# Fitting a nanobody to a response regulator

A protein surface that mixes oily side chains with charged ones poses an awkward problem. A binder has to cover the nonpolar parts, yet any polar group it cuts off from water needs a new partner. Our target, a two-component system response regulator from Methylococcaceae, presents such a surface where helices flank a strand.

No experimental measurements are involved here: both the structures and the effects on binding are computed.

The target sequence, which may be one domain of the protein: MSTRVLIVQDNPQNRYLLEFMLHSVGLTTLSASNGQLGLEVALSEQPDLILMDIQMPAMDGYETTRLLKQDPKTRDIPVIGVSSYAMASSRKQALEAGMVAYIEKPLIPETFLSQLEPFLP

The starting nanobody: EVQLVESGGGLVQPGGSLRLSCAASGRTSGIQVMAWFRQAPGQEREFVAGIGRSGRTTLYADSVRGRFTNSRDNSKNTLYLQMNSLRAEDTAVYYCAAVRLFDLAGMTQSDFYSYWGQGTLVTVSS

Folding the sequences together gives this model.
């Protein structure tokens, strides 16, 4: 019934902020603190949408997305990149990884939800 | 893999109207943004109007706001640009562009787009 959003984010305060904003509009959230857990949760829980932080230690958001898109069980889940710094090269990497959208930090509640809305049912 | 074909250009008097079309074919699923750019002789290609897949997000260059309307018919895979109150400075080749990534900041940047049409000439002259 409610859209289920997986948040893949290594910073606990950023995860909490995203959860708060998404809950405020009636969305359900799942969380993973790193890319590897993100892959596992995406597979087991089959979310409707993934918010993928780009800068994470060990396995960044681009590599995590690439792996999601290689697996037929997860490749159709839309992935939205969230980044502290958006340059032309970052958008090109998001495209090449298979992301459908790119959101620049800082997250502003009014514009954040409008940037997600094209991808919600 | 994606082909874009513009049509509807031509000669029109100042104050007149034209409607441009851009037909998309090939692997069109997953295109998140479509846009119009234009290029006048000796000028860089400049953003005119952009629209997201849902049609709910639209962006216009200041020079055309209130005169041009961008719209998208996903059932026909076609992008439209309704140009009203045309001026001599609107004379340019108009290009359709598309990309598989949604980014509001990127929408106005020509290097954001992966697919381009051949262009259609619009001449505004008495």
């Amino acid at each position: 019934m409610s859209t289920r959003v997986l948040i893949v984010q290594d910073n606990p305060q950023n995860r909490y902020l995203l959860e708060f904003m998404l809950h405020s509009v009636g969305l359900t959230t799942l969380s993973a603190s790193n890319g590897q857990l993100g892959l596992e949760v995406a597979l087991s829980e089959q979310p409707d949408l993934i918010l993928m932080d780009i800068q994470m230690p060990a396995m960044d958001g681009y590599e995590t997305t690439r792996l999601l898109k290689q697996d037929p069980k997860t490749r159709d889940i839309p992935v939205i990149g969230v980044s502290s710094y958006a340059m032309a090269s970052s958008r090109k990497q998001a495209l090449e990884a298979g992301m459908v959208a790119y959101i620049e930090k800082p997250l502003i509640p009014e514009t954040f939800l409008s940037q997600l809305e094209p991808f919600l049912p | 893999e994606v082909q874009l074909v513009e049509s509807g250009g031509g000669l029109v008097q100042p104050g007149g109207s034209l409607r441009l079309s851009c037909a998309a074919s090939g692997r069109t699923s997953g295109i998140q943004v479509m846009a119009w750019f234009r290029q006048a002789p000796g000028q860089e290609r400049e953003f005119v109007a952009g629209i997201g897949r849902s049609g709910r997000t639209t962006l216009y260059a200041d020079s055309v706001r209130g005169r041009f309307t961008n719209s998208r018919d996903n059932s026909k895979n076609t992008l439209y640009l309704q140009m009203n109150s045309l001026r001599a400075e609107d004379t340019a080749v108009y290009y359709c562009a598309a990309v598989r990534l949604f980014d509001l900041a990127g929408m106005t940047q020509s290097d954001f787009y992966s697919y381009w049409g051949q262009g259609t000439l619009v001449t505004v002259s008495s």

Residues are numbered sequentially along each chain, without an antibody numbering scheme. In the starting model, the nanobody's third binding loop, CDR3, lies along target V100 to Y102 and reaches the neighboring helices. CDR1 meets target F119, and CDR2 meets target E117. Each trial makes one mutation in the current lead, which at first is the starting nanobody.

## The rim of the interface

Binder R100, in CDR3, only grazes target L95, M99 and V100. Which direction does binding move with R100V?

Prediction: Sharply downward. The variant has no reliably modelled position on the target, and R100 stays. Its faint contacts do not explain so large a loss. Perhaps arginine supports the loop's shape, or the branched valine distorts it.

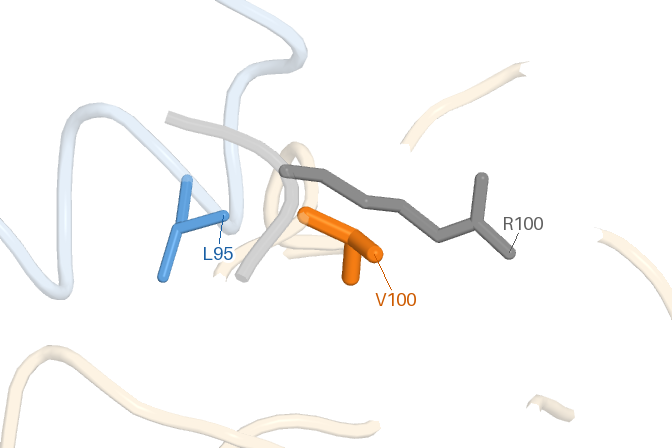
R100V near target L95, with the variant laid onto the earlier pose, the old side chain in gray, the new one in orange and the target in blue. Dashes in these pictures mark polar contacts in a single prediction; the text goes by what most predictions agree on, which may be fewer bonds.

Binder S54, in CDR2, brushes target P118. Does S54G make the binder–target association less stable?

Prediction: No, stability is about the same. Glycine makes no lasting contact, which suggests that the serine contributes little in this design. The current lead keeps S54.

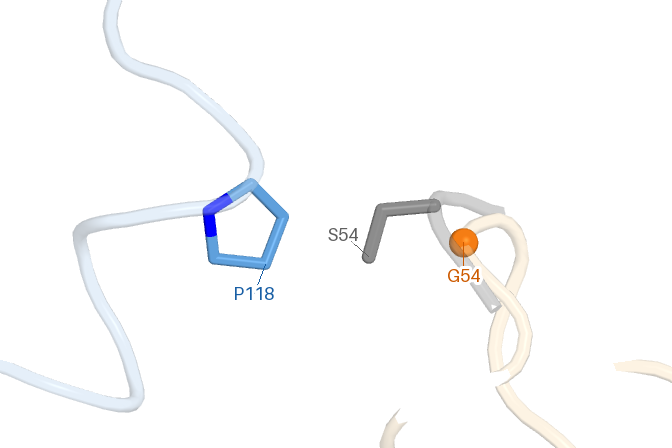
S54G beside target P118.

## CDR3 between the helices

Binder L104 rests against Q115 on a target helix. Judge the L104S variant: does binding to the target drop?

Prediction: No, it holds steady. Serine lets go of Q115, and binder D103 stops leaning on target Y102, so neither contact seems essential. The mutation is not carried forward.

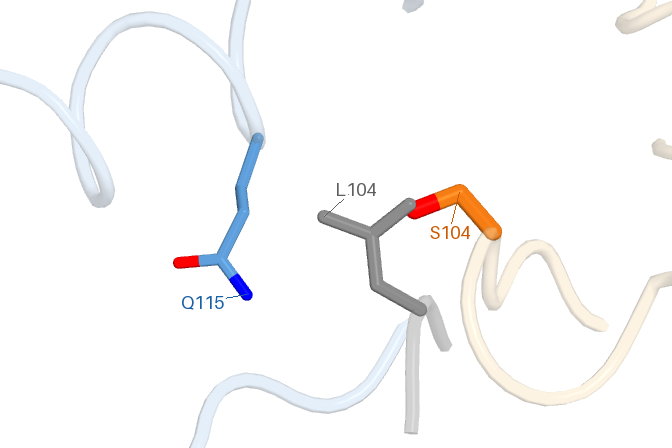
L104S beside target Q115.

Glycine removes that same leucine side chain from beside target Q115 altogether. Which direction does binding move with L104G?

Prediction: Downward, so L104 stays. Glycine has no stable target contact, but neither does serine, so the missing contact is an unlikely explanation. More plausibly, glycine loosens the backbone and makes the bound loop shape costlier to adopt.

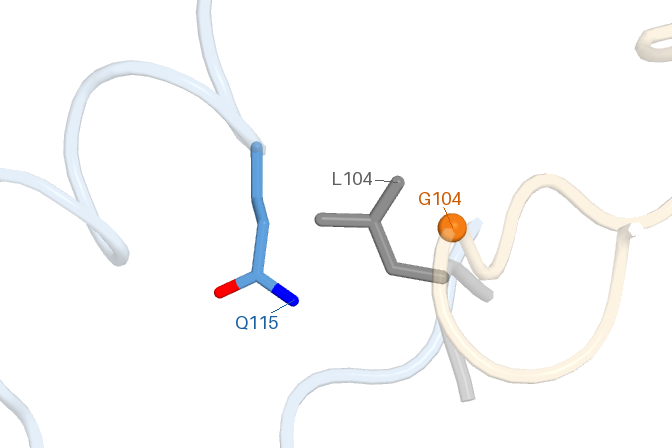
L104G beside target Q115.

Binder L101 sits in a pocket between target helix residues R91, A94 and L95 and the stretch formed by M99, V100 and A101. Does L101W make the association less stable?

Prediction: Yes, it becomes far less stable. No dependable bound arrangement emerges, and the mutation is dropped. Tryptophan's double ring is probably too bulky for the pocket.

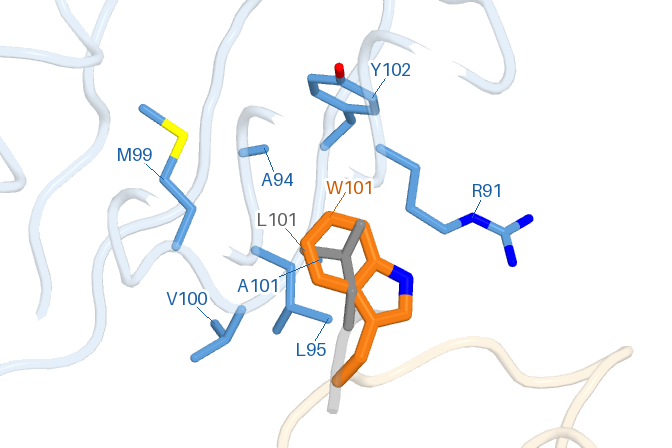
L101W among target R91, A94, L95 and M99 through Y102.

Phenylalanine puts a smaller ring in place of the same pocket leucine. Judge the L101F variant: does binding drop?

Prediction: Yes, it drops, though less severely than with tryptophan. The bound arrangement is again uncertain, and L101 stays. Both replacements are hydrophobic, so the pocket appears to select for size and shape as well as oiliness.

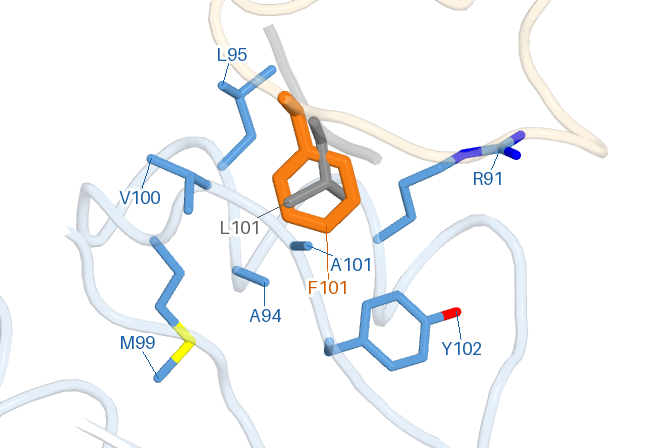
L101F among target R91, A94, L95 and M99 through Y102.

## The charged surface around target R91

Binder S114, late in CDR3, makes only glancing contact with target L95. Which direction does binding move with S114D?

Prediction: Upward, and S114D enters the current lead. The aspartate forms a salt bridge with target K92, while binder V99 and L101 lose their contact with L95. A negative charge plausibly suits this helix, which carries the positive R91 and K92 side by side.

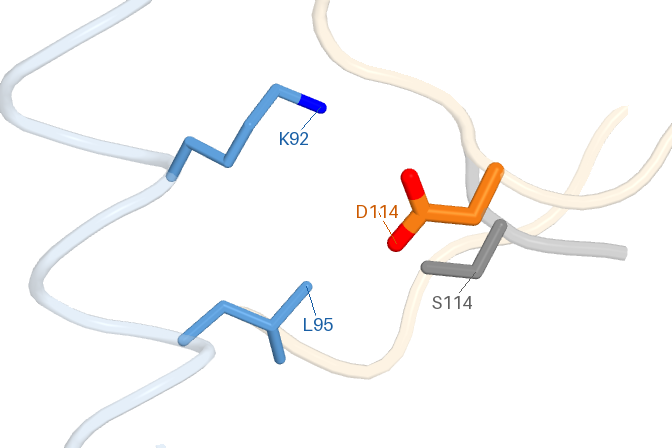
S114D with target K92 and L95.

Binder G106 lies just within reach of target R91. Does G106W make the association less stable?

Prediction: No, stability is about the same. Tryptophan settles against R91, and binder T57 gains a hydrogen bond to target E117. The added contacts bring no clear predicted benefit, so G106 stays.

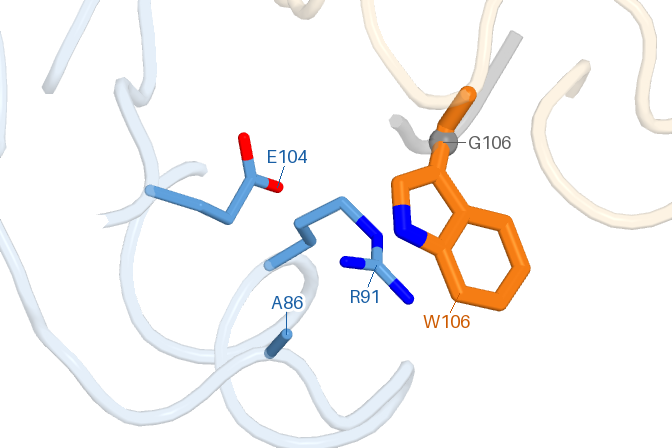
G106W with target A86, R91 and E104.

Binder D103 lies against target R91 and Y102 and forms a salt bridge with R91. It is also close to the negative target E104. Judge the D103N variant: does binding drop?

Prediction: No, it climbs, and D103N joins S114D in the current lead. Asparagine touches target M87 and hydrogen bonds to E104 and the backbone of target Y102. Elsewhere, binder Q32 meets target V100, and binder R56 and T57 gain hydrogen bonds to target E117, while binder D114 loses its bridge to target K92.

The likely reason is that a neutral amide can donate a hydrogen bond to the glutamate that aspartate would repel. That exchange appears to be worth the lost salt bridges.

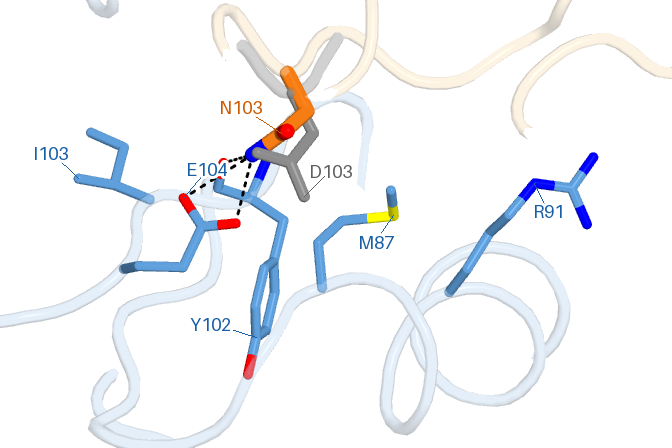
D103N with target M87, R91, Y102, I103 and E104.

## The target strand and the helix around E117

Binder F102 pairs its backbone with those of target V100 and Y102 through hydrogen bonds. Its ring nestles among target A101, Q115, P118 and F119. Which direction does binding move with F102Y?

Prediction: Upward, and the current lead becomes S114D/D103N/F102Y. Tyrosine preserves those contacts and adds a hydrogen bond to the backbone of target S114, although binder Q32 slips off target V100. The gain probably comes from a hydroxyl that finds a partner while the ring keeps its fit.

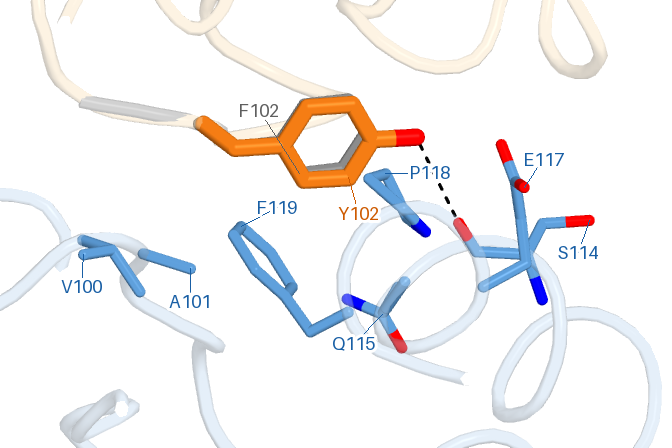
F102Y with target V100, A101, S114, Q115, P118 and F119.

Binder A105 skims target E104. Does A105R make the association less stable?

Prediction: No, stability hardly changes. Arginine lies against E104 without forming a salt bridge, a reminder that neighboring opposite charges do not always pair. The current lead keeps A105.

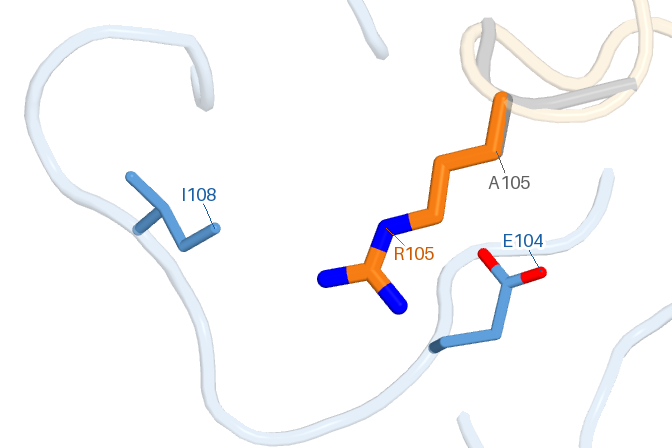
A105R with target E104 and I108.

In CDR2, binder R56 runs alongside target E117, forming a salt bridge with its side chain and a hydrogen bond to its backbone. Judge the R56G variant: does binding drop?

Prediction: Yes, it drops, so R56 stays. Glycine has no persistent contact with the target. Binder S54 and T57 also lose their hydrogen bonds to E117, and binder Y102 loses its bond to target S114. The arginine seems to help organize a wider polar network.

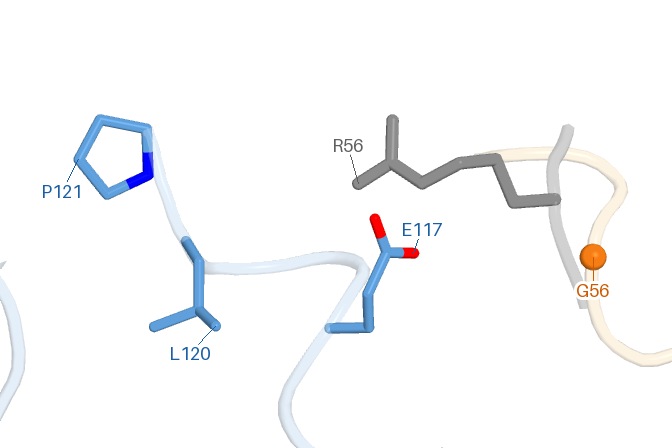
R56G with target E117, L120 and P121.

Binder Y102 has its ring among target A101, Q115, P118 and F119, and hydrogen bonds to the backbone of target S114. Which direction does binding move with Y102N?

Prediction: Downward, and tyrosine is retained. Asparagine keeps the backbone pairing and the contacts with A101 and F119, and it hydrogen bonds to the backbone of Q115 instead of S114. Packing against Q115 and P118 disappears. Binder L101 gains contact with target Y102, but binder R56 and T57 lose hydrogen bonds to target E117. A small polar side chain apparently cannot replace the space-filling ring.

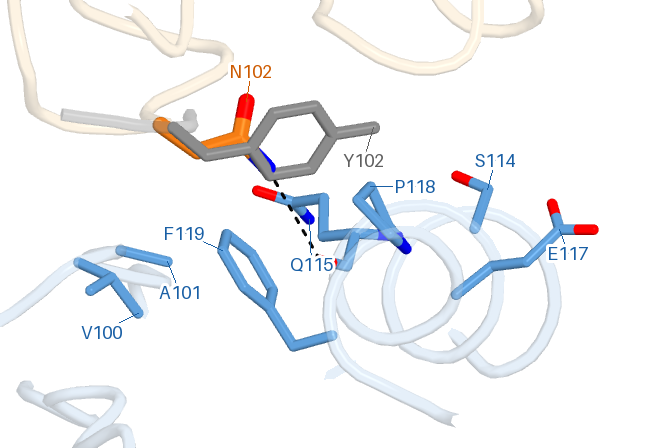
Y102N with target V100, A101, S114, Q115, P118 and F119.

## The base of CDR3

Binder Y113 has only a fleeting contact with target R91. Does Y113E make the association less stable?

Prediction: Yes, it becomes far less stable, and the mutation is discarded. Glutamate does press against R91 and form a salt bridge. Across the interface, however, binder R56 loses its salt bridge to target E117, and both R56 and S54 lose hydrogen bonds to it. New contacts link binder Q32, R56 and T57 to target V100, P121 and P118, respectively. These distant changes suggest that losing the tyrosine alters how the nanobody sits.

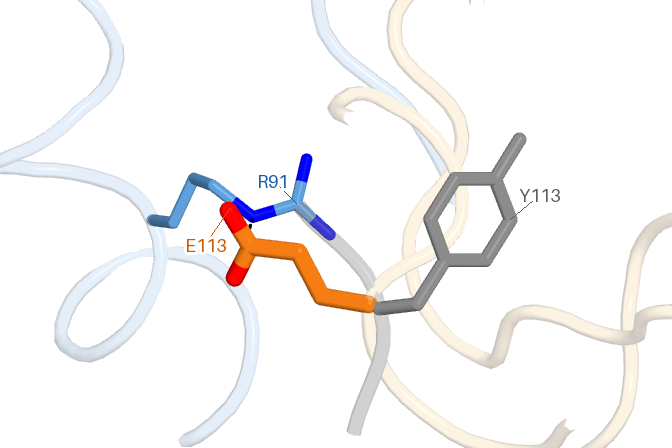
Y113E beside target R91.

Methionine is an uncharged replacement for the same tyrosine at the fringe of target R91. Judge the Y113M variant: does binding drop?

Prediction: Yes, it drops steeply, so Y113 stays. Methionine makes no sustained target contact, and binder Q32 gains one with target V100. The contacts do not account for this loss. Since charged and nonpolar replacements both fare badly, the tyrosine may support the shape of CDR3 itself.

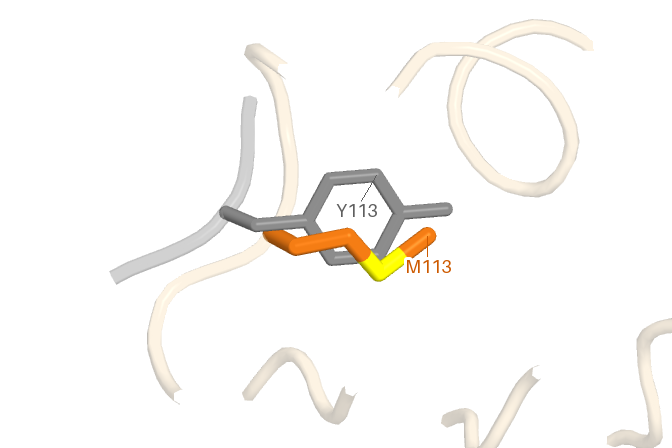
Y113M, with no target residue close enough to be drawn.

## CDR1 and CDR2 along the helix

Binder Q32, in CDR1, leans on target F119. Which direction does binding move with Q32I?

Prediction: Nowhere; it stays flat. Isoleucine touches target V100 as well as F119. Binder L101 and N103 also meet target Y102, and binder Q109 meets target M87. Either side chain seems adequate here, and the current lead keeps Q32.

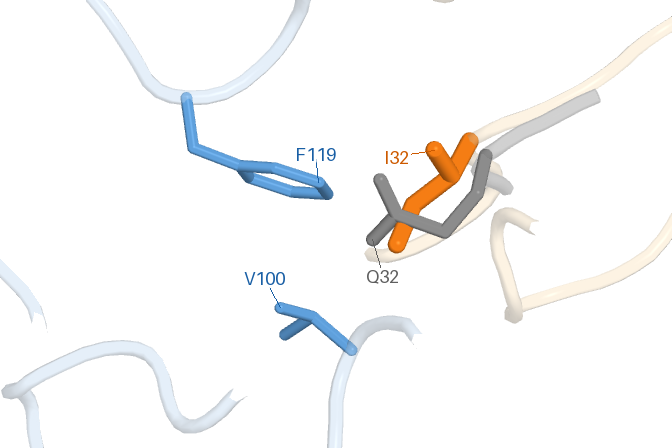
Q32I with target V100 and F119.

Binder T57 sits against target E117 and hydrogen bonds to it through both backbone and side chain. Does T57A make the association less stable?

Prediction: Yes, it becomes less stable, so T57 stays. Alanine merely brushes target P118. Binder S54 loses its hydrogen bond to E117 and binder Y102 loses its bond to target S114, while binder Q32 gains contact with target V100. The threonine hydroxyl probably helps secure the same network as R56.

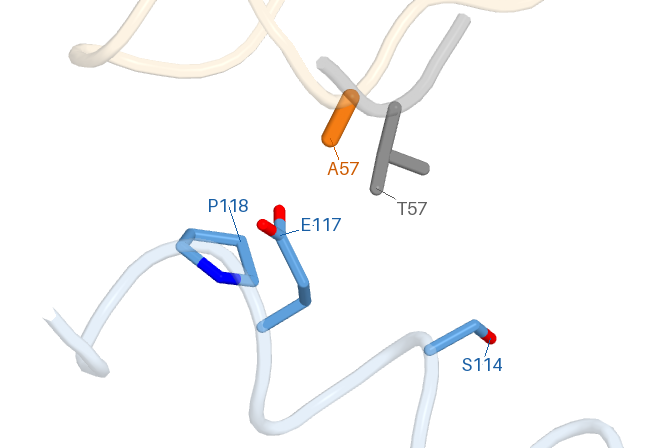
T57A with target S114, E117 and P118.

## The whole interface

The best design is S114D/D103N/F102Y, which is predicted to bind far better than the starting nanobody.

Its sequence: EVQLVESGGGLVQPGGSLRLSCAASGRTSGIQVMAWFRQAPGQEREFVAGIGRSGRTTLYADSVRGRFTNSRDNSKNTLYLQMNSLRAEDTAVYYCAAVRLYNLAGMTQSDFYDYWGQGTLVTVSS

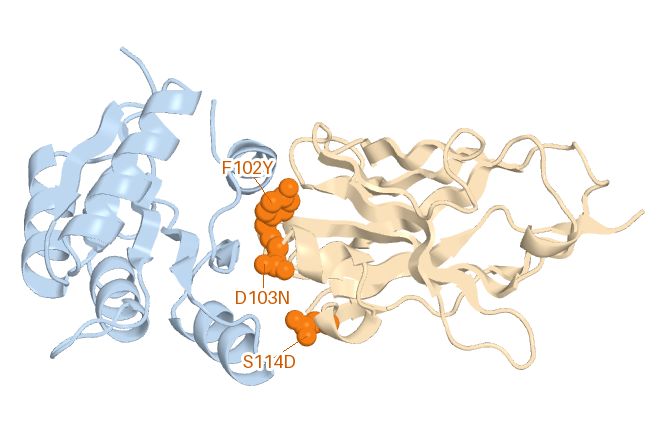
The final complex, with the target in pale blue, the binder in pale orange and the side chains that differ from the start as orange spheres.

So what does this target want from a binder? At the center, the predictions favor a CDR3 that pairs its backbone with the target strand and presents closely fitted side chains. Leucine at binder position 101 fills the pocket beside target A94 and L95. Tyrosine at binder 102 combines ring packing with a hydrogen bond to target S114, and neutral asparagine at binder 103 suits target E104 better than aspartate does.

Around that center, they favor arginine at binder 56 and threonine at binder 57 to hold target E117. They also favor aspartate at binder 114 facing the positive helix, where its partner in the final model is target R91 rather than K92. Binder R100 and Y113 are worth preserving despite their slight contact with the target.

Binder positions 32, 54, 105 and 106 tolerate the replacements tried, as 104 tolerates serine, but none of these brings a predicted gain. The predictions argue against aromatic bulk at 101, a small amide in place of the ring at 102, glycine at 104, and trimming the side chains at 56 or 57.